The starting design was a 77-residue, three-helix minibinder set against the cell division protein ZapA from Halobacteroidaceae.

Target sequence: MSIENSSNKSEVKVEILGKEYKIKGNESPEYIKNIASFVNEHMKEIQEYAPSLSTNRIIILGVLNLADKLYKVQEMNGKLKEDNNKLESSFKKILSENNKLKEQNRTLKEEYEEFLDLIEKGELG

Starting binder: QSLLEILLQIMMALLSAAAEEDDGESSEQASILLQRAQEMYEEMKSGGGGDSDDNVSFLREFVKDAESFLEEEERRQ

A model of the two together, with the target as the first chain:
Amino acid sequence: MSIENSSNKSEVKVEILGKEYKIKGNESPEYIKNIASFVNEHMKEIQEYAPSLSTNRIIILGVLNLADKLYKVQEMNGKLKEDNNKLESSFKKILSENNKLKEQNRTLKEEYEEFLDLIEKGELG
Amino acid sequence: QSLLEILLQIMMALLSAAAEEDDGESSEQASILLQRAQEMYEEMKSGGGGDSDDNVSFLREFVKDAESFLEEEERRQ
Repeated sequence: MSIENSSNKSEVKVEILGKEYKIKGNESPEYIKNIASFVNEHMKEIQEYAPSLSTNRIIILGVLNLADKLYKVQEMNGKLKEDNNKLESSFKKILSENNKLKEQNRTLKEEYEEFLDLIEKGELG
Repeated sequence: QSLLEILLQIMMALLSAAAEEDDGESSEQASILLQRAQEMYEEMKSGGGGDSDDNVSFLREFVKDAESFLEEEERRQ
């Protein structure tokens, strides 16, 4: 009795370059169809640019272009995540040092005032 | 990673159709690219190697292989 697994995800039919494909996903059918529509428009643009290519060659070129876009986006996301982590670490260090310096200044001020008070009491003149 | 998962499935579906065509070199190259995409999908789905650097490295090699295929086609005129 495997009730959950019978409905693990929706199976969505999409059309790309006139052919139908089935895509599975945890996302809504509308989201999956929107992505497929984007892919289809990309493939049509390639077909318009290079109308002499066979359908298979259009598919390979389109997949190449999609992979290139994904590579660049993933590379940028990784760099941004690394930069964000470095910035957070630096901010914490600066904040901690600032708090330390503020406390040292307060303590130094109190010690200086105390020293001046001792000098005034010790010097009668 | 939902977008990457869906795009990989679309890419695999398209490559599978291309690999089944009786189109000689195009179907063979589609089969090679399909196998690479399937490996990335299984790695991503298992959750073991899903960090951003692994995905970037795989995608770069995928693009390099596909570009090599297209350059060979161009040389044949």

The binder's first helix lay across both strand and helix in the target, with its Ile10 among target Ile23, Ile35, Ala36 and Val39, and its Leu14 against target Ile16 and Tyr21. The end of that helix and the following loop met target Asn56, while the second helix made little contact. The third ran along the target helix from Arg57 to Glu75, presenting binder Leu59, Phe62, Val63 and Leu70 to it.

All the structures and effects on binding described here came from prediction, and none was measured at the bench. Each variant was built on the best design so far, the incumbent.

The variant taking binder methionine 44 to isoleucine was predicted to leave affinity about the same. Neither side chain made steady contact with the target from this spot on the second helix, which probably explains the indifference. The starting design remained the incumbent.

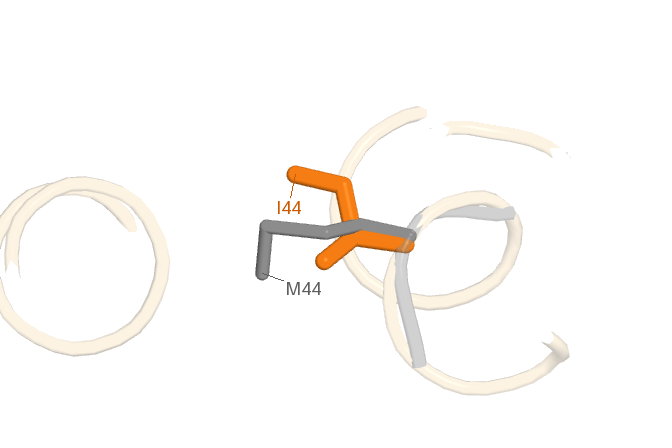
Methionine 44 (gray) to isoleucine (orange), with no target residue, otherwise blue, near enough to be drawn. These views use one predicted model apiece and draw its polar contacts as dashes; the description keeps to bonds found in a majority of the models.

With alanine 18 to threonine, glutamate 21 to glutamine, arginine 60 to histidine and phenylalanine 69 to valine in place, the binder was predicted to underperform the incumbent. Position 18 lost its backbone hydrogen bond to target Asn56, and in the loop Gln21 traded a salt bridge with target Lys19 for a hydrogen bond to that asparagine. On the third helix, His60 still met target Tyr71, and position 69 remained without a steady partner. The lost polar interactions were plausible causes, but no substitution was isolated.

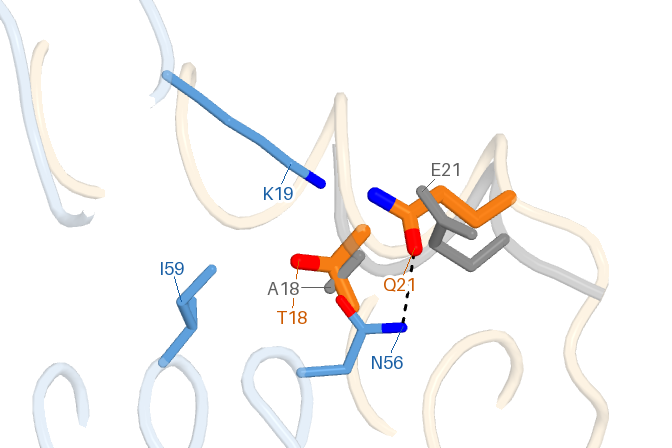
Alanine 18 to threonine and glutamate 21 to glutamine, with target Lys19, Asn56 and Ile59.

Alanine 30 to isoleucine was tried with leucine 70 to proline, and modelled binding dropped. Ile30 reached target Ile60 from the second helix, but Pro70 gave up the leucine's contact with target Leu61, and nearby binder Glu67 and Glu73 lost their packing too. Proline lacks the amide hydrogen a helix needs, so I suspect it disturbed the third helix.

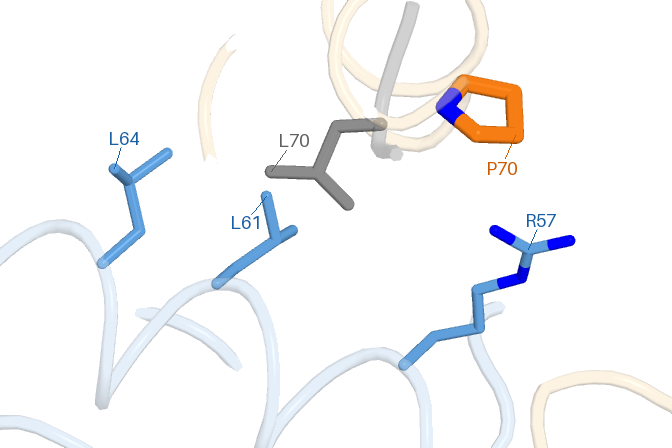
Leucine 70 to proline, beside target Arg57, Leu61 and Leu64.

For alanine 18 to glutamine together with leucine 59 to methionine, the predicted consequence was weaker binding. Ala18 had sat against target Asn56, and Leu59 among target Ala67, Leu70, Tyr71 and Gln74. The variant could not be placed reliably, leaving no new contacts from which to apportion blame.

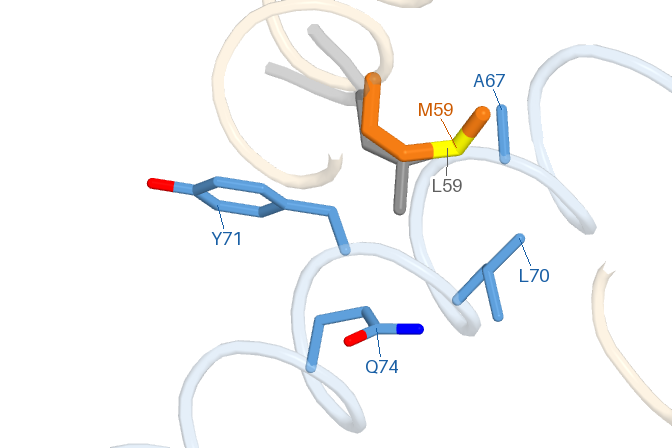
Leucine 59 to methionine, with target Ala67, Leu70, Tyr71 and Gln74.

The variant carrying alanine 18 to tyrosine alone was computed to lower affinity. The ring touched target Asn56 and Ile60, but the backbone hydrogen bond to the asparagine disappeared, as did some third-helix packing. A bulky side chain here may keep the first helix from approaching closely enough for its backbone to bond.

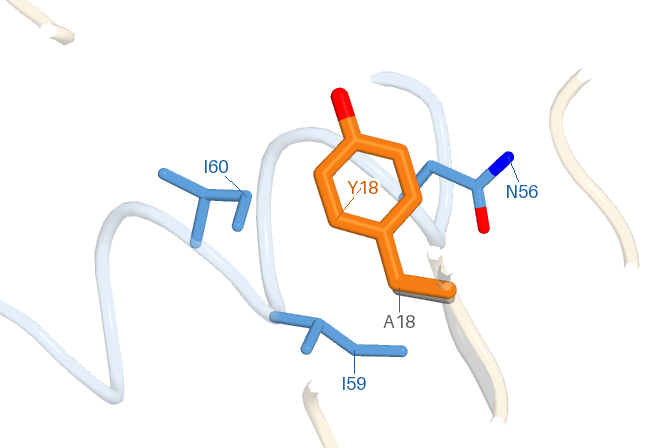
Alanine 18 to tyrosine, near target Asn56, Ile59 and Ile60.

With valine 63 changed to leucine, the binder roughly matched the incumbent in predicted binding. Leucine kept the valine's contacts with target Leu64, Ala67 and Asp68 and extended to target Tyr71. There seemed to be room for a larger hydrophobic residue on this face of the third helix, but the added contact brought no clear benefit, and valine stayed.

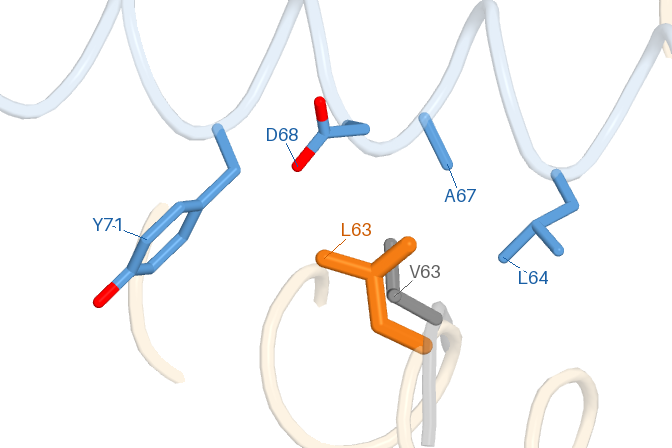
Valine 63 to leucine, with target Leu64, Ala67, Asp68 and Tyr71.

When isoleucine 10 to aspartate and glutamate 21 to glutamine were tried, modelled binding fell steeply. No dependable arrangement of the complex emerged. Ile10 had filled a hydrophobic patch between the target's strand and helix, where a carboxylate would shed water with little in return. That seems the likelier cause, although the charge that paired with target Lys19 was removed as well.

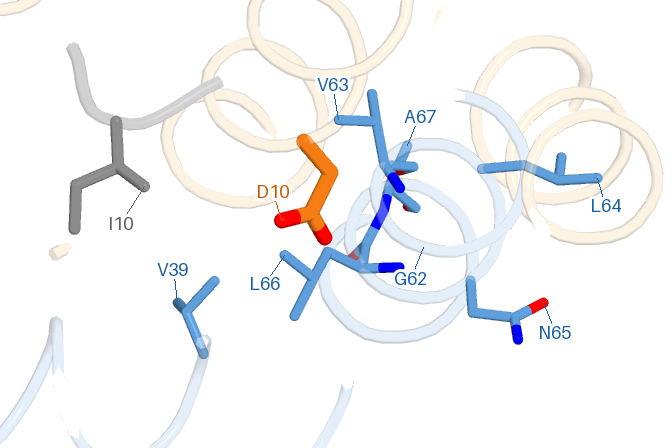
Isoleucine 10 to aspartate, overlaid on the earlier pose, with target residues including Val39, Val63 and Leu66.

In the case of leucine 59 to phenylalanine, arginine 60 to tyrosine, phenylalanine 62 to glutamate and phenylalanine 69 to tryptophan, predicted binding worsened. The third helix rearranged its contacts. Phe59 kept target Ala67 but left target Leu70, Tyr71 and Gln74 for Leu64, and binder Glu62 also met that leucine instead of target Val63 and Ala67. Tyr60 added target Asp68, and Trp69 found target Arg57 and Ile60. The new aromatic contacts apparently did not repay the loss of the original fit.

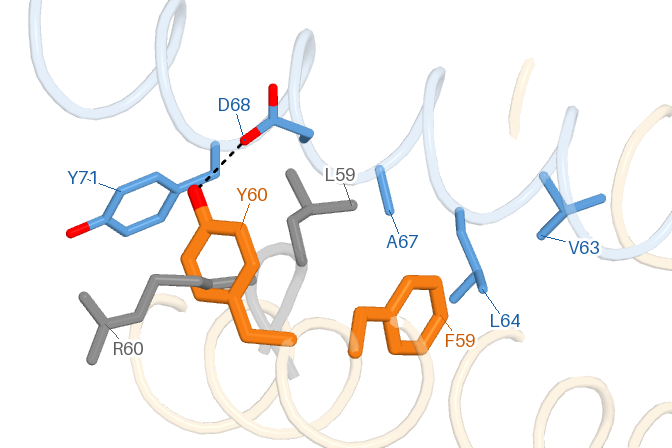
Leucine 59 to phenylalanine and arginine 60 to tyrosine, with the old binder overlaid on the new pose near target Leu64, Ala67, Asp68 and Tyr71.

The variant combining alanine 13 to arginine with glutamate 73 to lysine was predicted to reduce affinity. On the first helix, Arg13 stayed against target Tyr21 and added a hydrogen bond to the backbone of target Lys22. On the third, Lys73 put a positive charge beside target Arg57, where glutamate had formed a salt bridge. That repulsion may have outweighed the new bond.

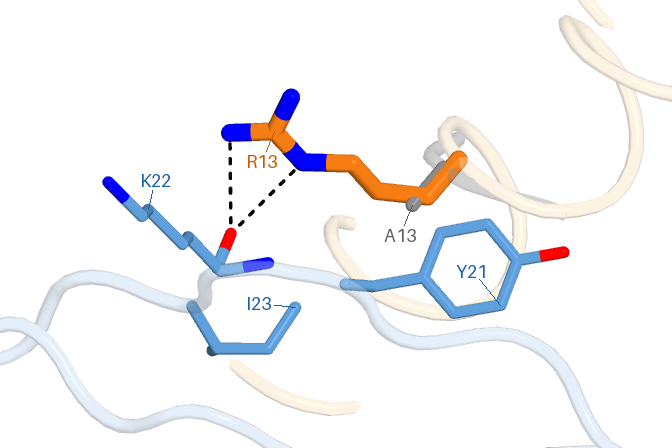
Alanine 13 to arginine, beside target Tyr21, Lys22 and Ile23.

With lysine 45 to methionine and serine 52 to asparagine in place, the binder was predicted to outperform the incumbent. At the start of the third helix, Ser52 had only grazed target Gln74 and Gly78, whereas Asn52 rested against that glutamine and hydrogen-bonded to its backbone. Position 45, on the second helix, had no steady contact before or after. Asparagine offered the more visible explanation, though it was not tested alone, and both substitutions were carried forward.

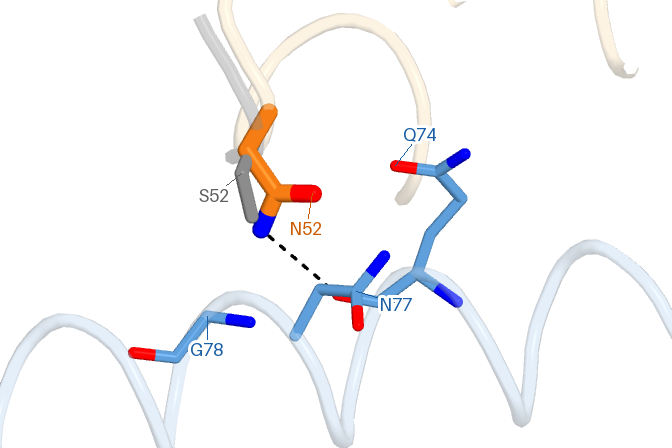
Serine 52 to asparagine, with target Gln74, Asn77 and Gly78.

Alanine 18 to glutamine was tried by itself on the new incumbent, and computed binding declined. Glutamine touched target Asn56 and Ile59 just as alanine had, but the backbone hydrogen bond went, and binder Leu15 came away from target Val63. Threonine and tyrosine had lost the same bond, which suggested that this position needed to stay small.

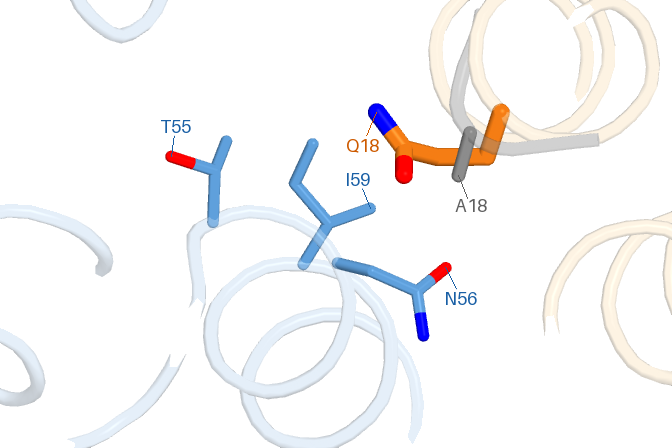
Alanine 18 to glutamine, near target Thr55, Asn56 and Ile59.

For alanine 30 to glycine with phenylalanine 62 to serine, the prediction was much weaker binding. The binder's position on the target became uncertain. Serine could hardly cover target Val63 and Ala67 as the phenyl ring had, and glycine may have loosened the second helix, even though Ala30 had only brushed target Ile60. The two effects could not be separated.

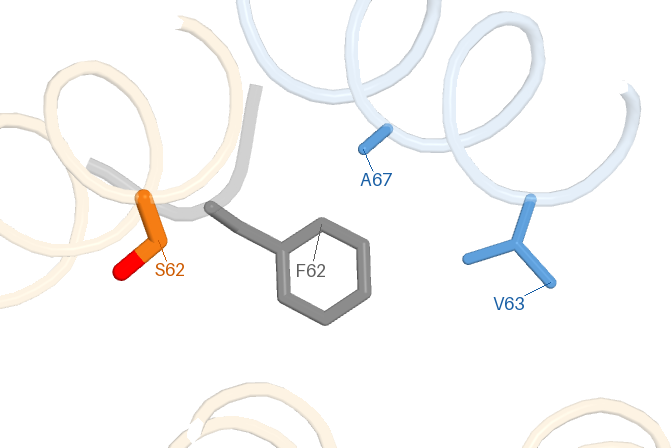
Phenylalanine 62 to serine, overlaid on the earlier pose, with target Val63 and Ala67.

The variant bearing leucine 3 to methionine, alanine 30 to valine, valine 56 to serine and phenylalanine 69 to asparagine was computed to lower affinity sharply. It too lacked a trustworthy placement. Leu3 had lain against target Ile35 and Val56 against target Tyr71 and Gln74, while the other two were marginal to the interface. Making positions 56 and 69 polar might have cost packing against the target or within the binder, but changes to all three helices left the cause open.

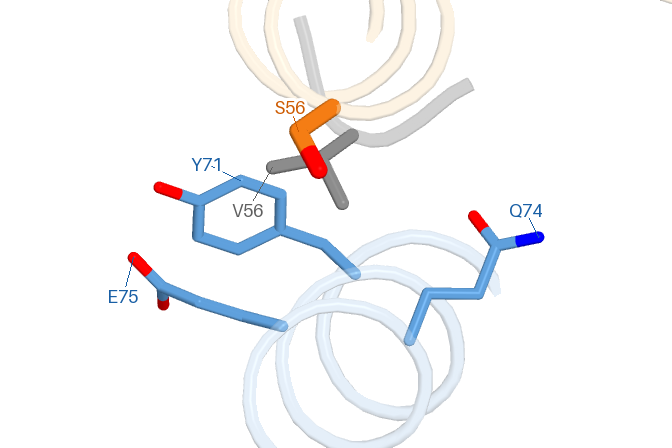
Valine 56 to serine, beside target Tyr71, Gln74 and Glu75.

With leucine 15 changed to aspartate, the binder fell far short of the incumbent in predicted binding. Leucine had covered target Val63 from the first helix, and the variant had no convincing bound position. Here a single substitution was responsible, presumably because aspartate put charge against a nonpolar surface and is also a poorer helix former.

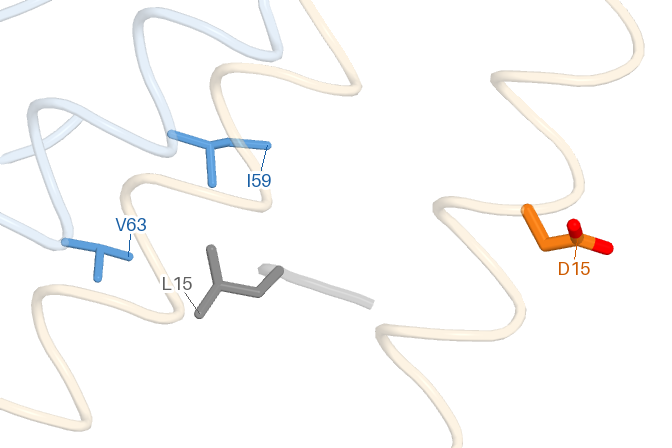
Leucine 15 to aspartate, overlaid on the earlier pose, with target Ile59 and Val63.

Valine 63 to methionine was tried, and modelled binding rose. Methionine retained target Leu64, Ala67 and Asp68 and reached target Tyr71, while binder Asn55 gained contact with target Gln74. Leucine had reached the same residues from position 63 without benefit, albeit in the starting design, so those contacts alone did not explain the gain. Perhaps the flexible, unbranched chain fitted the surface more comfortably. Met63 joined the incumbent.

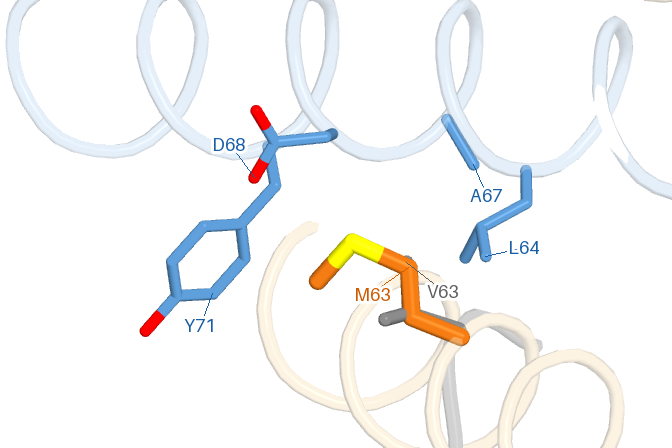
Valine 63 to methionine, with target Leu64, Ala67, Asp68 and Tyr71.

As for phenylalanine 62 to tyrosine with leucine 70 to methionine, predicted binding worsened greatly. Tyr62 still covered target Val63 and Ala67, while Met70 kept target Leu61 and exchanged target Ile60 for Leu64. Binder Met63 lost target Leu64, and the second helix lost contacts with target Asn56 and Arg57. A hydroxyl on a nonpolar patch could be costly, but these shifts did not clearly account for so large a drop.

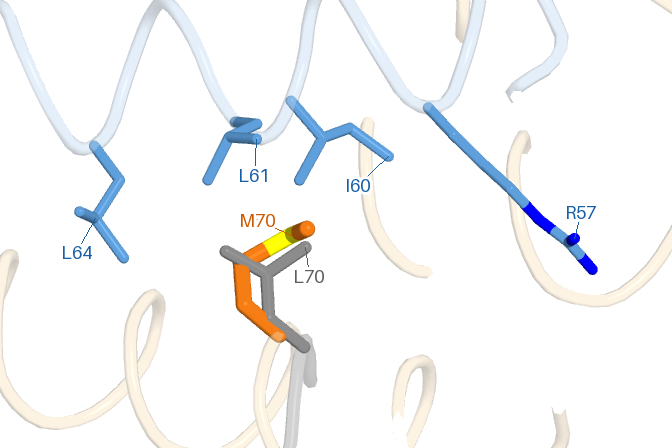
Leucine 70 to methionine, among target Arg57, Ile60, Leu61 and Leu64.

The variant taking leucine 59 to glycine was predicted to cut affinity severely. Leucine had nestled among target Ala67, Leu70 and Tyr71, and glycine scarcely reached the tyrosine. Binder Leu7 also lost target Leu70, and contacts changed as far away as target Asn56 and Arg57. Removing the side chain probably left a hollow in the interface and made the third helix more flexible.

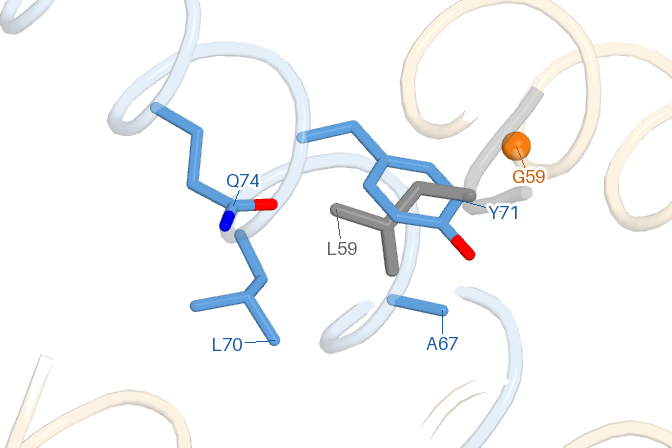
Leucine 59 to glycine, with target Ala67, Leu70, Tyr71 and Gln74.

With leucine 14 changed to glutamate, the binder was computed to bind far less well than the incumbent. Glu14 made a salt bridge with target Lys19 and a hydrogen bond to target Tyr21, but it left target Ile16. The binder shifted, and the start of its first helix lost contacts with target Lys9, Glu27 and Ile35. I read this as a charge finding partners at the expense of the helix's overall seating.

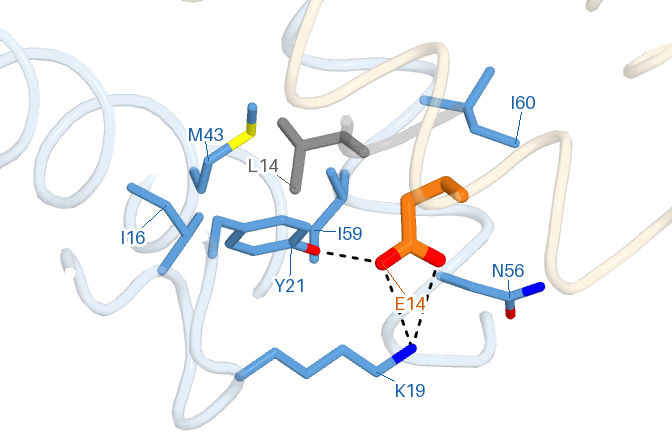
Leucine 14 to glutamate, with target residues including Ile16, Lys19, Tyr21 and Asn56.

Glutamate 21 to glutamine, aspartate 51 to serine, valine 56 to leucine and glutamate 74 to aspartate were tried together, and modelled binding strengthened. On the third helix, Leu56 kept target Tyr71 and Gln74 and extended to target Glu75. Gln21 settled against target Asn56, which glutamate had by then only skimmed, and binder Ser26 gained a hydrogen bond to the same residue. Binder positions 51 and 74 had no steady contacts in either form. Either end of the interface could have supplied the gain, and all four substitutions were kept.

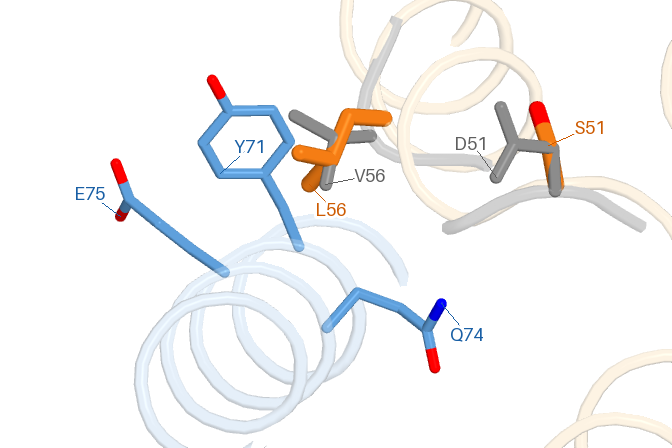
Valine 56 to leucine and aspartate 51 to serine, with target Tyr71, Gln74 and Glu75.

That variant was the best overall, with a confidently modelled interface and predicted binding far better than at the start. It differed from the starting binder by Gln21, Met45, Ser51, Asn52, Leu56, Met63 and Asp74.

Final binder: QSLLEILLQIMMALLSAAAEQDDGESSEQASILLQRAQEMYEEMMSGGGGSNDDNLSFLREFMKDAESFLEEEDRRQ

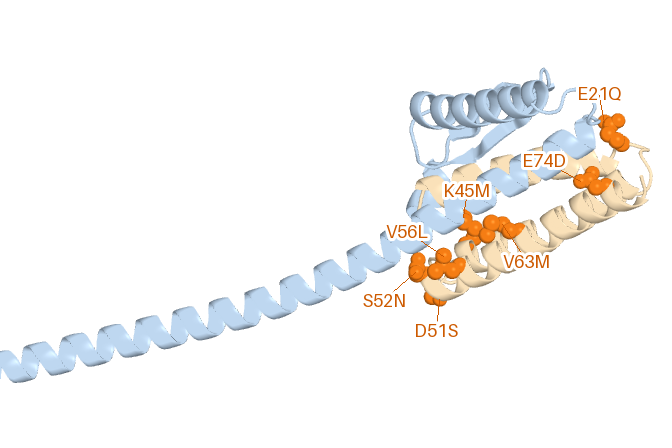
The whole final complex, with the target pale blue, the binder pale orange and the side chains that differ from the start as orange spheres.

For this target, the predictions favored a binder with hydrophobic faces on its first and third helices. On the first, that meant aliphatic side chains at Ile10, Leu14 and Leu15, and a small Ala18 whose backbone could bond to target Asn56. On the third, it meant keeping Leu59, Phe62 and Leu70 against the target helix and placing methionine at 63, the only gain traced to a single substitution. Around that core, the favored designs had asparagine at 52 and leucine at 56 near target Gln74, and glutamine at 21 near target Asn56, though each arrived with other changes.

The predictions disfavored acidic residues in the first helix's hydrophobic face, even when they found a salt bridge, as well as larger residues at binder position 18 and glycine at 59. Less directly, combined variants argued against polar groups at 62, proline within the third helix and a positive charge facing target Arg57. Added contacts were predicted to help only when the existing hydrophobic fit was preserved.